Side-chain replacements in a minibinder against a Bacteroidales peptidase-domain protein

The starting design is a 73-residue minibinder that rests a helix and a strand against its target, a Peptidase S24/S26A/S26B/S26C domain-containing protein from Bacteroidales.

Target: MSVLKSVVKRALRCVLAPVRHKRERLDGTVDATGRMALPNDQLLPLVAQALEQGHTATIWVKGYSMRPFLEHERDRVRLAYPQCVRVGDAVLAQVARGHYVLHRVISAAGSLLTLQGDGNLQGVEYCRRDDVCGVVTEYIRPGRTISASDTRLCRQVRVWRFLRPVRRLLLLLYKATLP

Starting design: QAFLKFDEEFLKKFLGEELYEKIISFFRKNGVKEAEINEYYPPDSKDKRAVVIIARKNDDGEDLIALIIDPPQ

Co-folded model of the target and the binder:
């Protein structure tokens, strides 16, 4: 009983609070965070299926393509089934068979969407509205949760898209603020 | 054995048998040695339960992975 209670306490600490983040560098080895990511290409289809069933789901952000809004293994997102996808939304979409991305909708023309990661300088993805599996409803940072409908966040997203020509510099400055 | 520390009948009902089997298969394929799945009441509702899925690759909990799945709306 005490072992199970201890495991539950550790799990709740991980879910309800940021995972303790330790940054170490050993002869070119990547940091050990005390957490090992499962493969996204296998996890995200399961998340998409849960959303299709009417669940919402919270997952850790993996990768750098949504910088500066979401940071690798620091931030989480809450996802819900997409009912009305708009330009400016961050979405989980299947952009090729078995290939999922969590990227920004940067334009829409009827049923066709153009996606791009906020941290990507080049390259976009195209998908149909039916290929969108989830929409980000909350940006979850350590100790702070921001609704996707928050007016300040929405303004920051619009400004970020407008500043696309200088994005490389802005991302370099952002990276300099990381620990 | 530690892999099955949860109410299987509840989880199959909560996720549906197909999604449940896919999640379990995914954990096995990825060398997850222990998974614990717990019911969790959201702070704002006693009638709703979330499923917190905790997966470990090691016995010591260093590789904790949490996935939160809320009840359907």

The binder's second helix lays L19, K22, F26 and F27 over a largely hydrophobic patch around target L38 and L46. Its third strand pairs with the target backbone at T58, and binder D70 forms a salt bridge with target R78. All structures and outcomes here are computer predictions, not measurements. Each step alters the template, meaning the best design so far.

Step 1. What do S45H+L64Y do to the starting design?

Result: The modelled interface improves, and this becomes the template. Binder loop position 45 has no stable contact before or after. On the third strand, L64 grazes target R35, whereas the larger tyrosine also brushes G34 and M36 as the binder shifts. Such light contacts do not show which replacement helps.

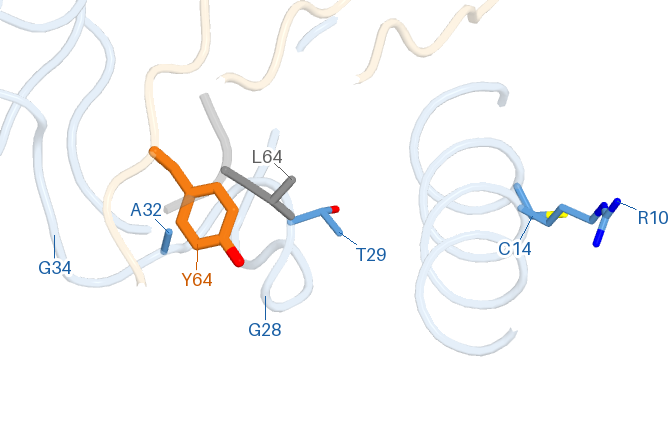
L64Y, old side chain gray and new orange, with target R10, C14, G28, T29, A32 and G34 in blue. These views use one predicted model apiece and draw its polar contacts as dashes; the description keeps to bonds found in a majority of the models.

Step 2. How does L67V, on the third strand, fare?

Result: It is predicted to weaken binding and is dropped. Binder L67 lightly touches target V47, T58 and I59; with valine, the binder cannot be placed reliably. Leucine's extra reach may help seat the strand.

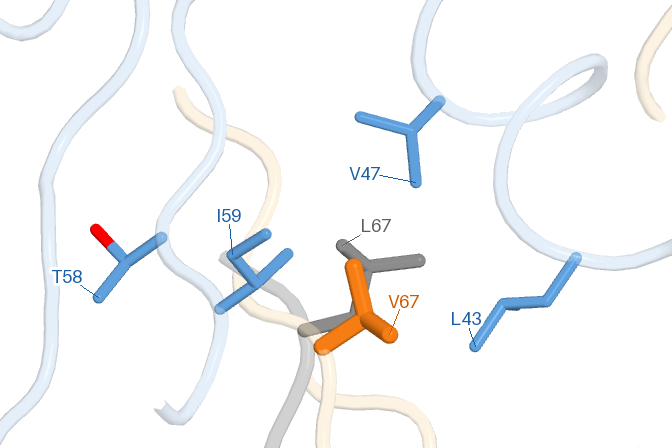
L67V with target L43, V47, T58 and I59.

Step 3. What about the pair A55V+L67V?

Result: The pair is predicted to be deleterious, so the template stands. Binder V67 keeps leucine's light contacts, but position 55, on the second strand, stops grazing target M36. The binder moves, losing the hold of its L15 on target Q53 and of its I23 on target L46, which may explain the cost.

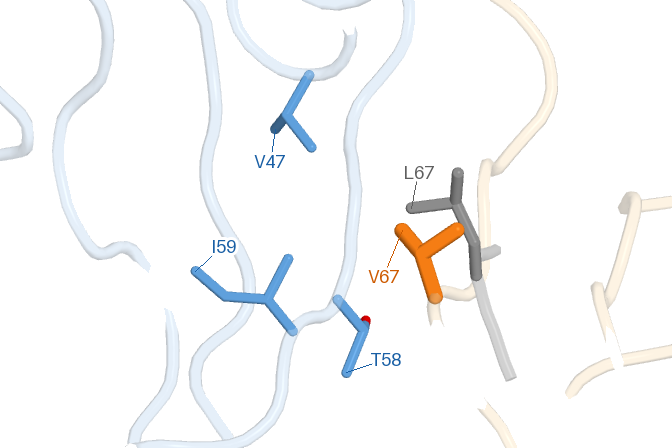
L67V beside target V47, T58 and I59.

Step 4. What follows from F26G in the second helix?

Result: It is expected to reduce affinity and is not kept. Binder F26 nestles among target L38, P39, Q42, L43 and L46, while glycine only skims L38 and Q42. Removing the ring probably leaves this patch uncovered and may loosen the helix. New polar contacts elsewhere do not compensate.

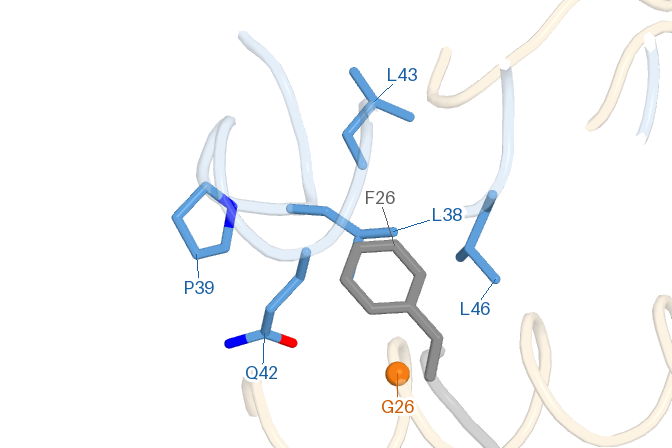
F26G amid target L38, P39, Q42, L43 and L46.

Step 5. How does the template respond to F26L+I65E?

Result: These replacements are predicted to strengthen binding, and both carry forward. Leucine keeps all the ring's partners except target P39, suggesting that an aliphatic side chain suffices. On the third strand, I65 lies against target M36 and L38; glutamate instead meets target L38 and L43, hydrogen-bonds to the L38 backbone and forms a salt bridge with target K62. That polar anchoring is a plausible cause, though neither replacement is tested alone.

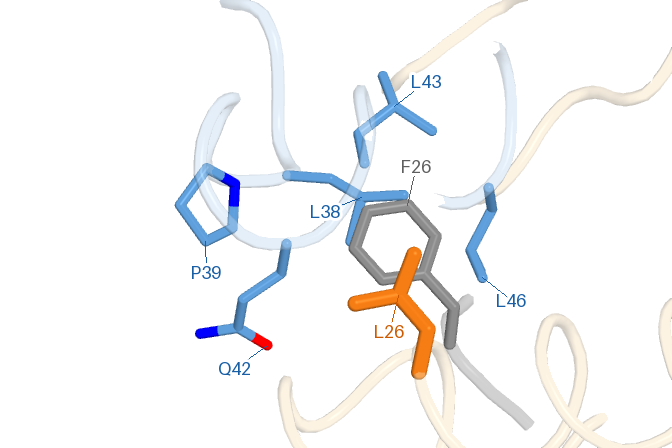
F26L amid target L38, P39, Q42, L43 and L46.

Step 6. What does E18D do in the second helix?

Result: It is expected to enhance affinity and joins the template. Glutamate only brushes target Q49, whereas aspartate hydrogen-bonds to it in an adjusted pose. The charge is unchanged, so the shorter side chain probably positions its carboxylate better.

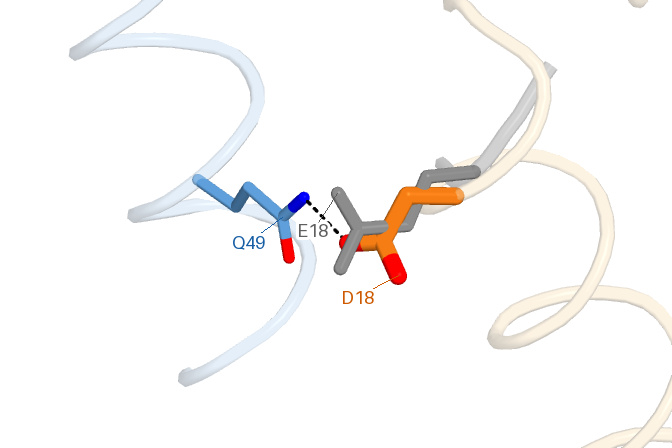
E18D with target Q49.

Step 7. What is the effect of E39D+Y40M on the first strand?

Result: The modelled interface deteriorates, and neither is retained. These positions have no lasting target contact before or after, so the cause is unclear. The binder does shift, and its D70 stops packing against target T56.

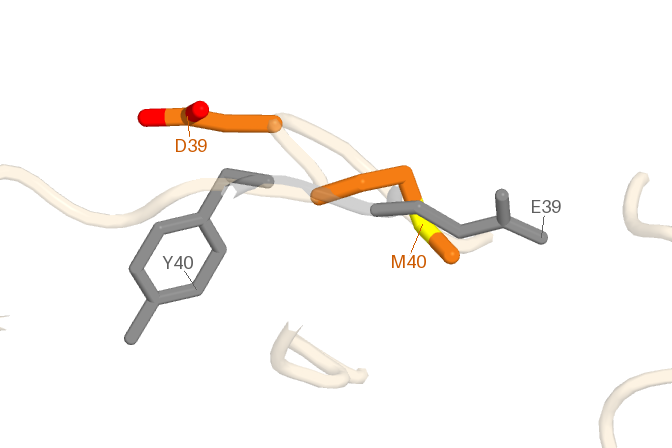
E39D+Y40M, the old binder laid onto the new pose, with no target residue close enough to draw.

Step 8. How do G61E+D63W+Y64F compare with the template?

Result: They are predicted to diminish binding and are discarded. Binder position 61 stays out of contact, and W63 loses aspartate's light touch on target R35 and A37. Target A37 also loses its backbone hydrogen bond with binder position 64 and its packing with binder K57. Phenylalanine has the same backbone groups as tyrosine, so the lost bond suggests a local rearrangement.

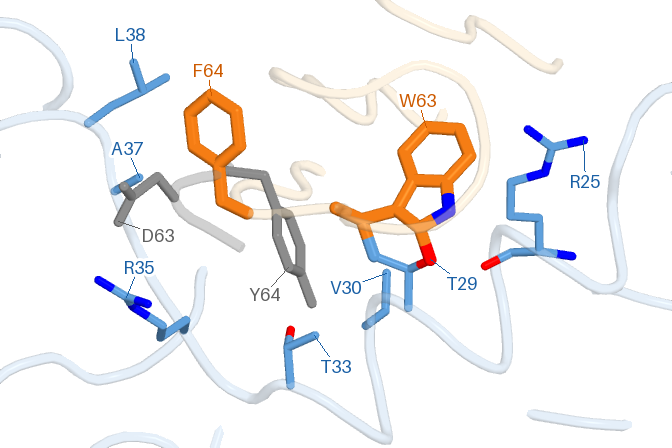
D63W+Y64F with target R25, T29, V30, T33, R35, A37 and L38.

Step 9. What comes of the loop replacements H45Q+G61S?

Result: Binding is predicted to weaken, leaving the template unchanged. The pose moves, Q45 loses histidine's faint contact with target R78, and position 61 still has no steady partner. These contacts explain little.

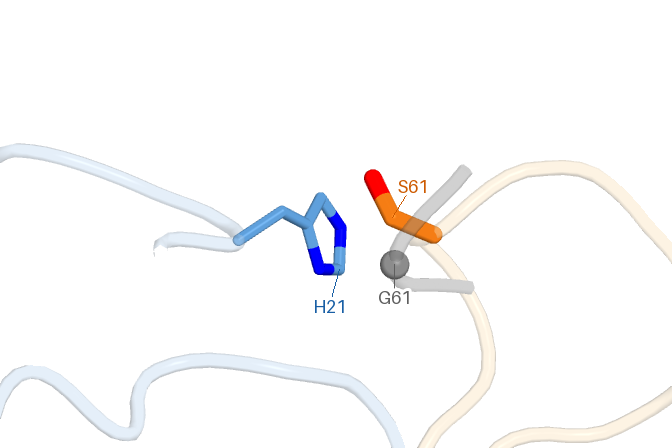
G61S with target H21.

Step 10. What does A55V do by itself?

Result: It is predicted to be deleterious, and alanine stays. Binder A55 has no stable target contact in this template, while valine grazes target A37 and L38 as the pose changes. The branched side chain may nudge the binder out of a better fit.

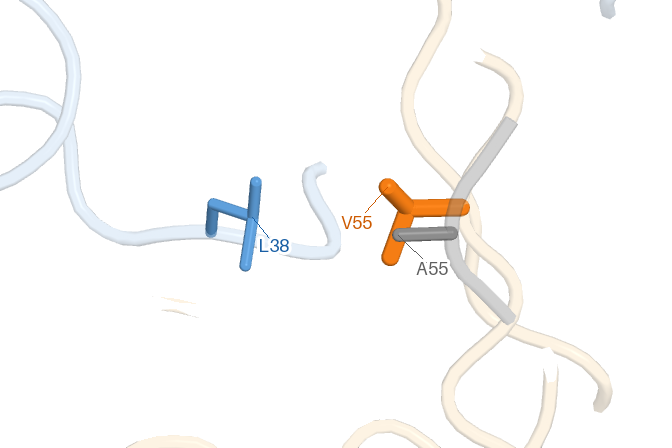
A55V with target L38.

Step 11. How do L26K+E36D+Y40K fare?

Result: They are expected to reduce affinity sharply and are rejected. No dependable pose emerges. In the template, binder E36 and Y40 lack steady contacts, but L26 sits among target L38, Q42, L43 and L46. Burying a charge among leucines is the likeliest problem, although the other replacements may contribute.

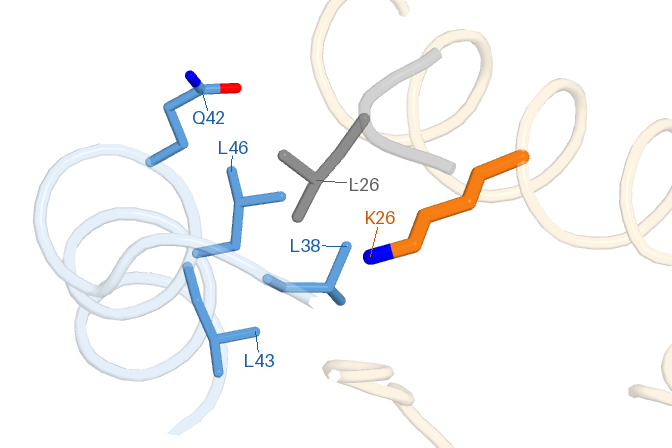
L26K laid onto the earlier pose, with target L38, Q42, L43 and L46.

Step 12. What happens with I23F+E34S+K57W?

Result: The set is predicted to boost binding and becomes the template. Binder F23 presses against target L46, which isoleucine hardly reaches. In a loop, W57 covers target M36, A37 and L38, where lysine meets only A37. Position 34 stays out of contact. As the binder resettles, its D63 gains target M36 and its N30 leaves target L38. Broader hydrophobic burial by the rings probably helps, but their shares cannot be separated.

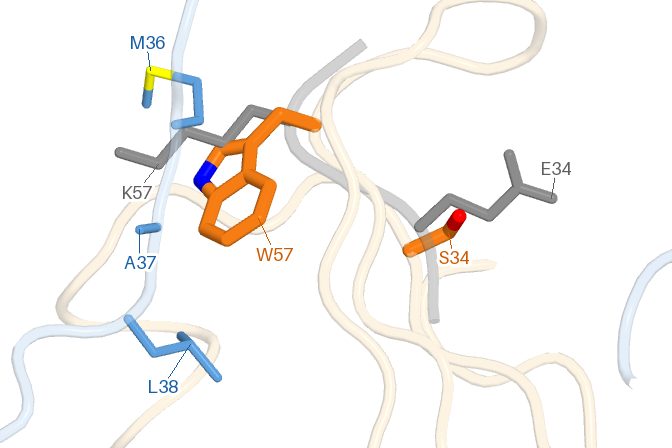
E34S+K57W, the old binder laid onto the new pose, with target M36, A37 and L38.

Step 13. What do F14T+W57V+L67H bring?

Result: The modelled interface deteriorates greatly, so none is kept. In the first helix, T14 preserves the backbone hydrogen bond to target H55 but loses the ring's packing there. V57 gives up tryptophan's contacts with target M36, A37 and L38. H67 packs against target L43 and I59, where leucine only skims T58 and I59, yet this apparently cannot offset the lost aromatic surface and may bury a polar group.

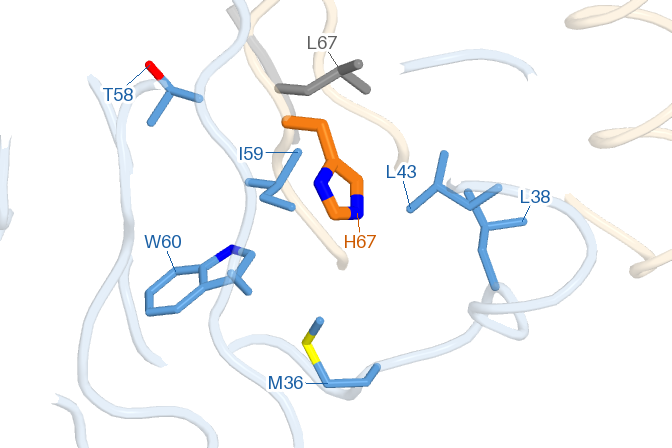
L67H with target M36, L38, L43, T58, I59 and W60.

Step 14. How do the helix replacements F14K+L15I+L19V turn out?

Result: They are predicted to weaken binding severely and are set aside. The variant has no trustworthy placement. In the template, binder F14 lies on target H55, L15 makes a backbone hydrogen bond to target Q53, and L19 covers target L46, Q49 and A50. Lost packing may combine with the poorer helix propensity of beta-branched side chains.

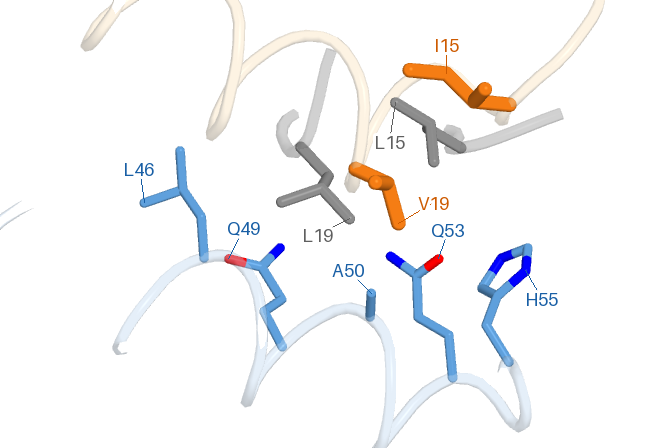
L15I+L19V laid onto the earlier pose, with target L46, Q49, A50, Q53 and H55.

Step 15. What is the effect of F23R+F27S+W57Y?

Result: Binding is predicted to diminish steeply, and the template holds. The variant cannot be positioned with confidence. In the template, binder F23 covers target L46, F27 covers target L38, and W57 spans target M36 to L38. Charged, polar or smaller substitutes presumably suit this greasy surface poorly.

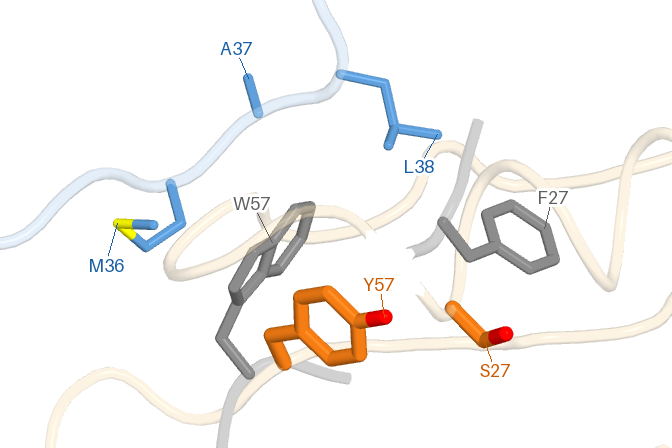
F27S+W57Y laid onto the earlier pose, with target M36, A37 and L38.

The best design overall carries E18D+I23F+F26L+E34S+S45H+K57W+L64Y+I65E. Its interface is confidently modelled, and it is predicted to bind far better than the start.

Final design: QAFLKFDEEFLKKFLGEDLYEKFISLFRKNGVKSAEINEYYPPDHKDKRAVVIIARWNDDGEDYEALIIDPPQ

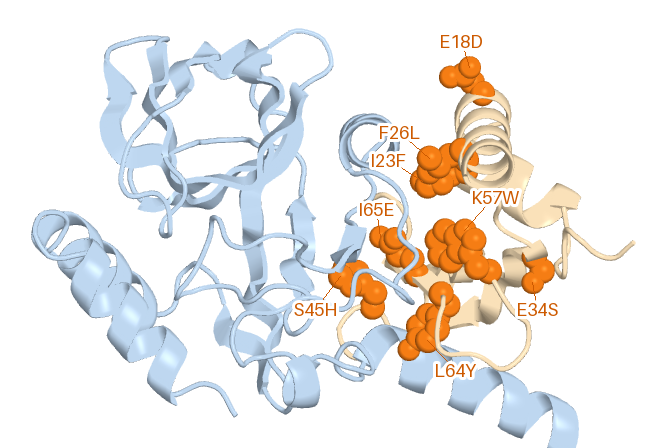
The final complex, target pale blue and binder pale orange, with side chains that differ from the start as orange spheres.

The predictions favor hydrophobic cover over target M36, L38, L43 and L46, supplied by binder L19, F23, L26, F27 and W57, plus an aromatic F14 against target H55. Around this they favor well-placed carboxylates: binder D18 for target Q49, E65 for target K62 and the L38 backbone, and D70 for target R78. Backbone pairing between binder I68 and target T58 is present at both start and finish. Several of these preferences rest on combined replacements. The predictions argue against glycine at binder position 26, valine at 55 or 67, and combinations that put charge into the hydrophobic helix face or shrink the aromatic side chains at 14, 27 and 57.